Binder substitutions against a PepSY domain-containing protein

The target is a PepSY domain-containing protein from Pseudomonadota.

Target sequence: MKPILASLTLAFLAAAATQPAHADRMRCAPVPAGQWMAIEKVIAKAEALGYTVRETKKDDGCWKVKGFDRNGAKVSIYLDPASGEIVR

Starting binder, the first template: ETAEERDREILEFIKESLEKYRKKAEQLLKEGKLTKEELKEYIEVVKTLIKSRRNLAKTIKNKKIRKKALKIVKKVEKEFKKYVKALRAKAQ

A model of the two together, with the target as the first chain:
């Protein structure tokens, strides 16, 4: 009878890489890609609030919007990808 | 960045963004496939865009650059009203 063992209990311990840099937490809560608000609606929402959208990209789990505020100053803001609300 | 450099950057952005809008409006007019509900939504988006560009133009400090930017916005607003009239005639 051959000895049959061992439960292979090698969990990949993802050691919680307690990296003090930015990898611990994204600015926006995770949203599955199919549930992201369409970019055209994000732009419309930002512009309804008084921003003028120049560029958009996905960043840190958010829609990142670069543009101008009501005073013409250059700004970047982050918008929640599901709701389009500004994330502080 | 100097105030004049920012003013010119704002003018160029207004020109470029409104030109993209104009091309989109012409495309929609040729295609003629919007429902009345879709047209209503499109009109609201474009009104917001024109208002946004007008407000940004008003922040320009250089008088000549500001006047040019506002003239461009006014011209595009007049063209938009024509496009809306034509699109309403085609909408179902």
């Amino acid at each position: 009878m051959k000895p049959i063992l061992a439960s292979l209990t090698l969990a990949f311990l993802a050691a919680a890489a307690t990296q003090p840099a930015h990898a611990d937490r994204m600015r926006c809560a995770p949203v599955p890609a199919g549930q992201w608000m369409a970019i055209e609606k994000v732009i419309a929402k930002a512009e309804a609030l008084g921003y003028t959208v120049r560029e958009t990209k996905k960043d840190d789990g958010c829609w990142k919007v670069k543009g101008f505020d009501r005073n013409g100053a250059k700004v970047s803001i982050y918008l929640d990808p599901a709701s389009g609300e500004i994330v502080r | 960045e100097t105030a004049e450099e920012r003013d010119r950057e704002i003018l160029e952005f207004i020109k470029e963004s409104l030109e993209k809008y104009r091309k989109k409006a012409e495309q929609l007019l040729k295609e003629g496939k919007l429902t009345k509900e879709e047209l209503k939504e499109y009109i609201e988006v474009v009104k917001t865009l024109i208002k946004s560009r007008r407000n940004l133009a008003k922040t320009i400090k250089n008088k000549k650059i500001r006047k040019k930017a506002l003239k461009i916005v006014k011209k595009v607003e007049k063209e938009f009203k024509k496009y809306v009239k034509a699109l309403r005639a085609k909408a179902q």

All structures and outcomes here are computed predictions about the interface, and none has been checked by experiment.

What does tyrosine in place of Phe13, in the binder's first helix, do?

Prediction: Predicted affinity decreases sharply. Phe13 rests against the target's Thr52, Val53, Arg54 and Phe68, whereas the variant has no reliable binding position. Tyrosine adds only a hydroxyl, which suggests that this site has little room for an extra polar group.

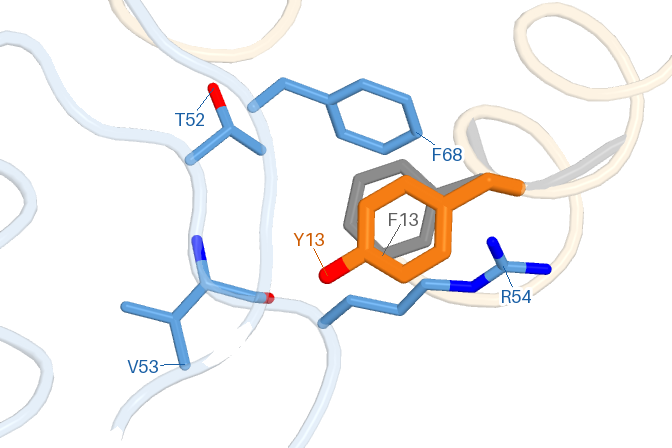
Tyrosine (orange) in place of Phe13 (gray), overlaid on the template's pose, with target Thr52, Val53, Arg54 and Phe68 in blue. The close-ups each come from a single predicted structure, whose polar contacts are dashed; the text counts only contacts that most of the models share.

What about methionine in place of Arg53, in the binder's second helix?

Prediction: This is expected to reduce affinity. Arg53 forms a salt bridge with target Glu47 and touches target Thr52. The variant cannot be placed confidently, perhaps because methionine lacks the charge to pair with glutamate.

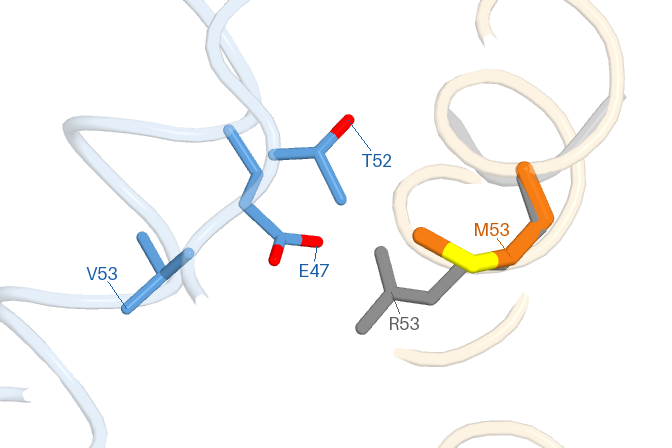
Methionine in place of Arg53, overlaid on the template's pose, with target Glu47, Thr52 and Val53.

How does glycine in place of Glu41, also in the second helix, fare?

Prediction: Predicted affinity decreases. Glu41 makes no consistent contact with the target and the variant's placement is uncertain, so contacts do not explain the result. Glycine's flexibility may weaken the helix.

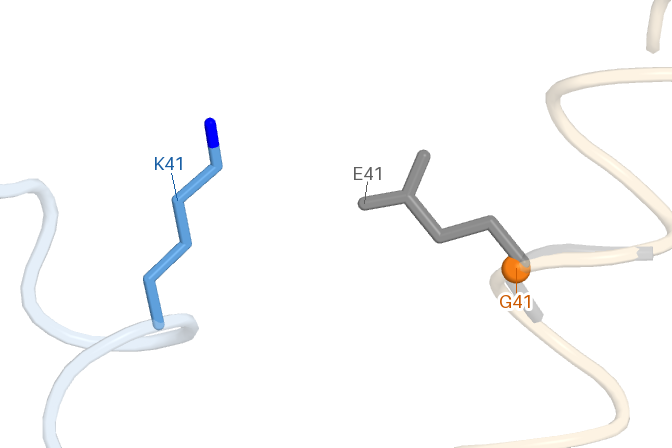
Glycine in place of Glu41, overlaid on the template's pose, with target Lys41.

What follows from phenylalanine in place of Val45, one turn further along?

Prediction: Predicted affinity increases greatly, and this variant becomes the template. Val45 has no lasting target contact, but the larger ring reaches Glu40 and Ile43 of the target, probably burying more nonpolar surface. Binder Ser52 also shifts its hydrogen bond from target Thr52 to target Glu47, and binder Arg53 gains one to the backbone of target Val53.

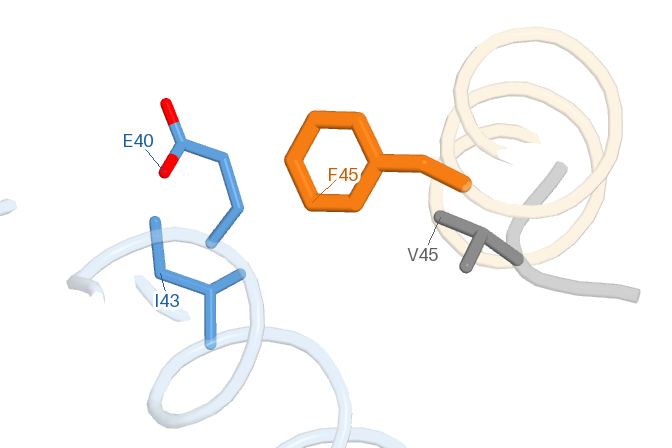
Phenylalanine in place of Val45, with target Glu40 and Ile43.

What happens with asparagine in place of Thr59, in the second helix?

Prediction: A large reduction in affinity is expected. Thr59 lies against Asn71 and Gly72 in a target loop, and asparagine trades that fit for a hydrogen bond to the backbone of target Arg70. New contacts elsewhere, from binder Arg6, Leu49 and Ser52, apparently do not compensate.

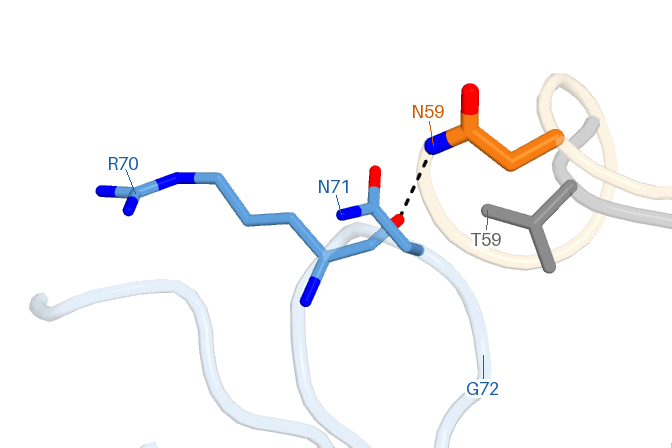
Asparagine in place of Thr59, with target Arg70, Asn71 and Gly72.

And isoleucine in place of Thr59?

Prediction: Predicted affinity decreases steeply. No dependable arrangement replaces threonine's fit against target Asn71 and Gly72. Isoleucine is similarly branched but larger and without a hydroxyl, so branching alone seems insufficient.

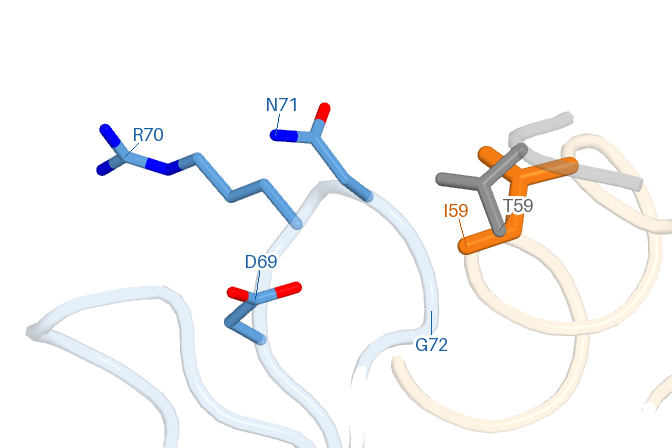
Isoleucine in place of Thr59, with target Asp69, Arg70, Asn71 and Gly72.

How does the binder respond to tryptophan in place of Phe13?

Prediction: The substitution is expected to reduce affinity greatly. In this template Phe13 touches target Thr52, Arg54 and Phe68; tryptophan keeps the last two and exchanges Thr52 for Val53. Binder Arg53 loses its hydrogen bond to the target Val53 backbone, hinting that the bulkier ring disturbs its surroundings.

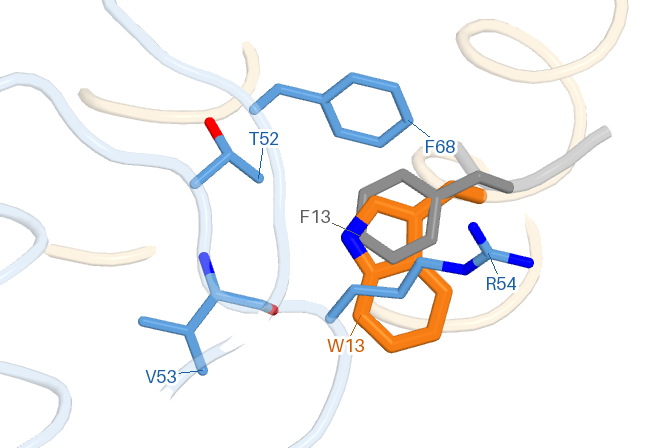
Tryptophan in place of Phe13, with target Thr52, Val53, Arg54 and Phe68.

What is the effect of threonine in place of Ile10, in the first helix?

Prediction: There is a large decrease in predicted affinity. Ile10 leans on target Phe68, while the variant finds no convincing pose. A smaller, more polar side chain probably covers that aromatic ring poorly.

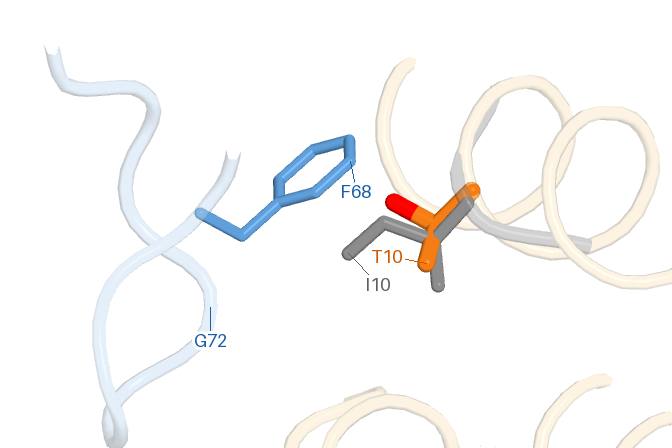
Threonine in place of Ile10, overlaid on the template's pose, with target Phe68 and Gly72.

What about tyrosine in place of the binder's Thr59?

Prediction: Predicted affinity decreases markedly. Threonine's contact with target Asn71 and Gly72 gives way to an uncertain complex. A large ring may be hard to accommodate so close to the loop.

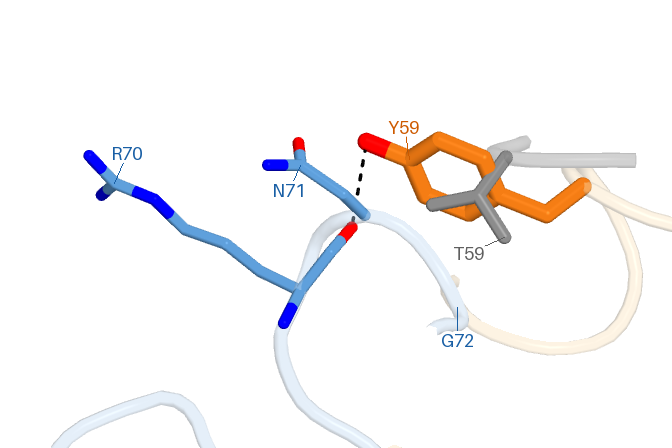
Tyrosine in place of Thr59, with target Arg70, Asn71 and Gly72.

What does alanine in place of Leu56, in the second helix, do?

Prediction: It is expected to reduce affinity substantially. Leu56 spans target Thr52 and Phe68, and without it the binder has no well-defined position. Alanine's methyl group is probably too short to fill that space.

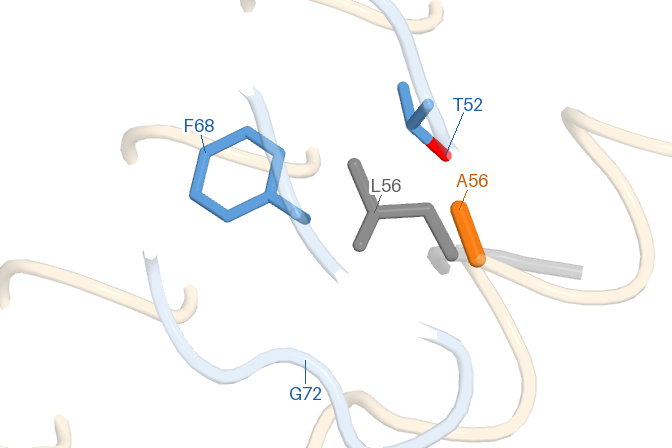
Alanine in place of Leu56, with target Thr52, Phe68 and Gly72.

How does aspartate in place of Glu9, in the first helix, fare?

Prediction: Predicted affinity increases, so Asp9 joins Phe45 in the template. Glu9 forms a salt bridge only with target Lys74 in the preceding template, whereas aspartate pairs with both Arg54 and Lys74. The shorter side chain may hold the same charge in a better position between them.

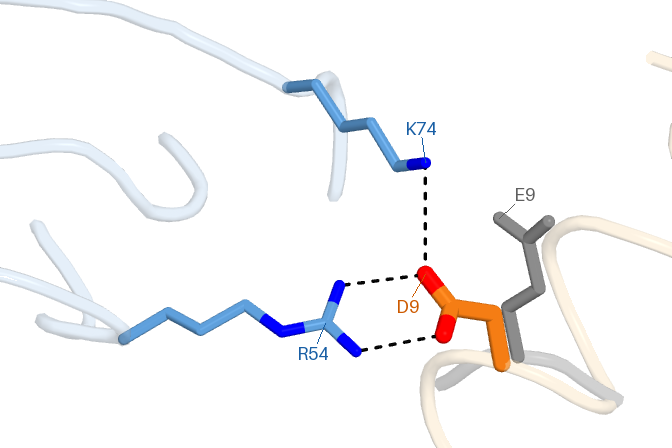
Aspartate in place of Glu9, with target Arg54 and Lys74.

What happens with asparagine in place of the binder's Phe13?

Prediction: Predicted affinity decreases greatly. The ring that covers target Thr52, Arg54 and Phe68 is gone, and no trustworthy pose emerges. Taken with tyrosine and tryptophan, this suggests that both the size and the nonpolar character of phenylalanine matter.

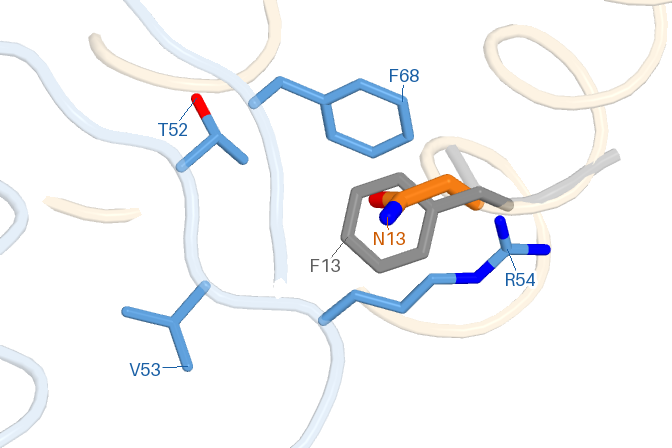
Asparagine in place of Phe13, overlaid on the template's pose, with target Thr52, Val53, Arg54 and Phe68.

What does asparagine in place of Thr59 do now that the template carries Asp9?

Prediction: Again, it is expected to reduce affinity sharply. This time the variant cannot be positioned reliably. All three replacements tried are larger than threonine, so the fit against target Asn71 and Gly72 may depend on compactness.

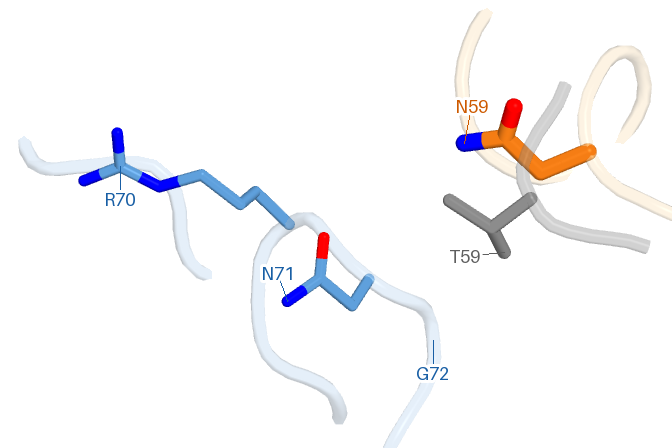
Asparagine in place of Thr59, with target Arg70, Asn71 and Gly72.

What about tyrosine in place of the binder's Phe45?

Prediction: Predicted affinity decreases, and the template keeps phenylalanine. Both rings touch target Glu40 and Ile43, so the contacts leave the difference unexplained. There may be a cost to partly burying the hydroxyl.

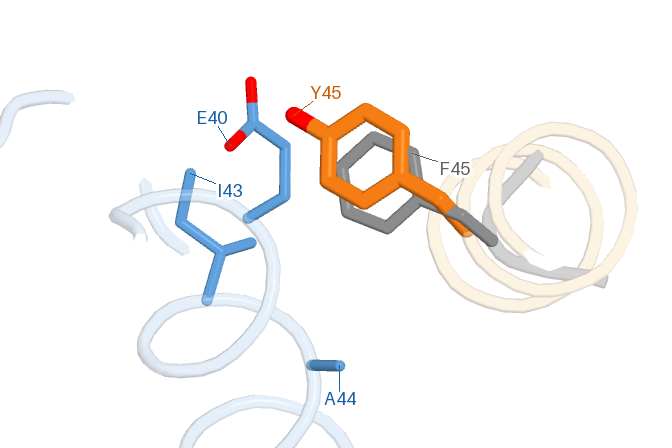
Tyrosine in place of Phe45, with target Glu40, Ile43 and Ala44.

How does the binder respond to valine in place of Leu56?

Prediction: A large reduction in affinity is expected. Leucine reaches target Thr52 and Phe68, but the valine variant has no clear binding arrangement. As with alanine, being nonpolar seems insufficient without leucine's length.

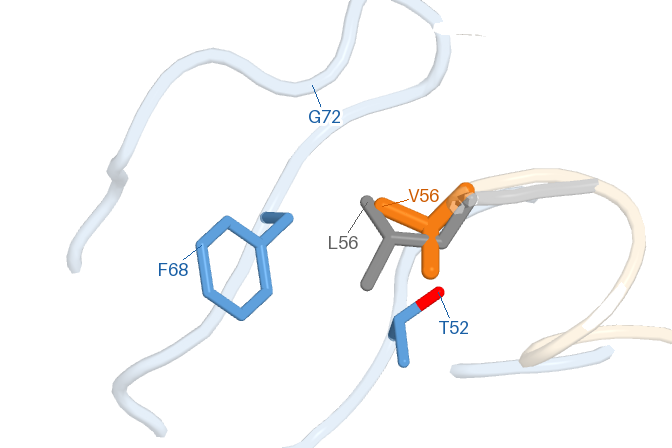
Valine in place of Leu56, overlaid on the template's pose, with target Thr52, Phe68 and Gly72.

What follows from asparagine in place of Ser52, in the second helix?

Prediction: This is expected to enhance affinity, and the substitution is kept. Serine contacts only target Glu47. Asparagine keeps a hydrogen bond to that residue, adds others to the backbone of target Glu47 and Tyr51, and touches target Gly50, plausibly because its amide reaches further and offers more bonding groups. Elsewhere, binder Glu41 pairs with target Lys41, binder Thr48 meets target Glu47, binder Phe45 exchanges target Glu40 for Ala44, and binder Leu56 leaves target Thr52.

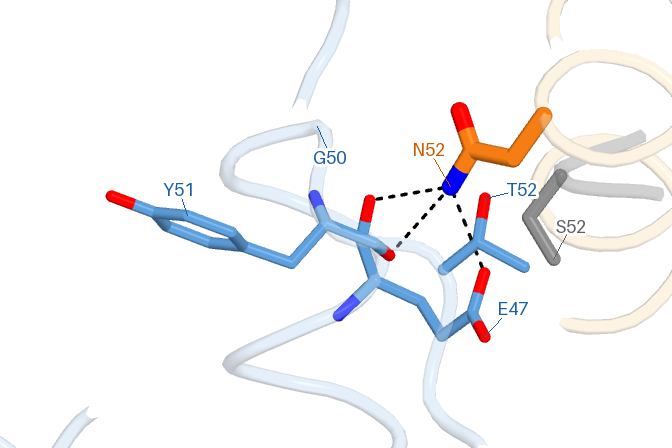
Asparagine in place of Ser52, with target Glu47, Gly50, Tyr51 and Thr52.

The best design overall carries aspartate in place of Glu9, phenylalanine in place of Val45 and asparagine in place of Ser52. Its predicted affinity is far above the starting binder's, and its interface is modelled with confidence.

Final sequence: ETAEERDRDILEFIKESLEKYRKKAEQLLKEGKLTKEELKEYIEFVKTLIKNRRNLAKTIKNKKIRKKALKIVKKVEKEFKKYVKALRAKAQ

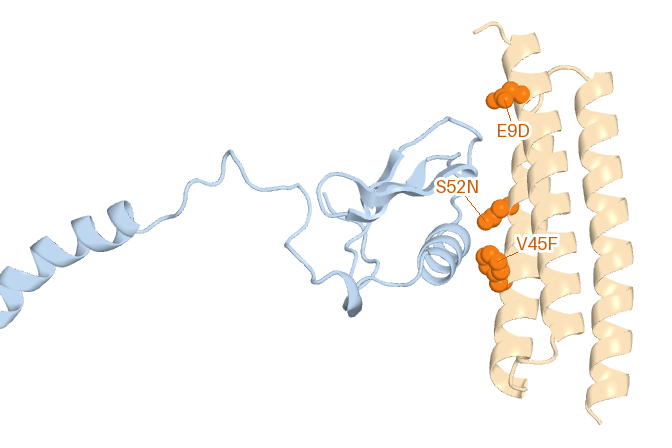
The whole final complex, with the target pale blue, the binder pale orange and the side chains that differ from the start as orange spheres.

What does this target want from a binder?

The predictions favor closely fitted nonpolar side chains around target Phe68: the binder's Ile10, Leu56 and Phe13, the last also covering target Thr52, Val53 and Arg54. They favor another phenylalanine at binder position 45, against target Ile43 and Ala44, and a compact threonine at position 59, beside target Gly72.

Among the binder's polar residues, they favor Asp9 opposite target Arg54, Asn52 bonding to target Glu47 and Tyr51, and a positive Arg53 pairing with target Glu47 and the backbone of target Val53.

The predictions argue against tyrosine at binder positions 13 and 45, a larger or smaller residue at 13, shorter side chains at 10 and 56, bulkier ones at 59, loss of the charge at 53, and glycine in the helix at 41.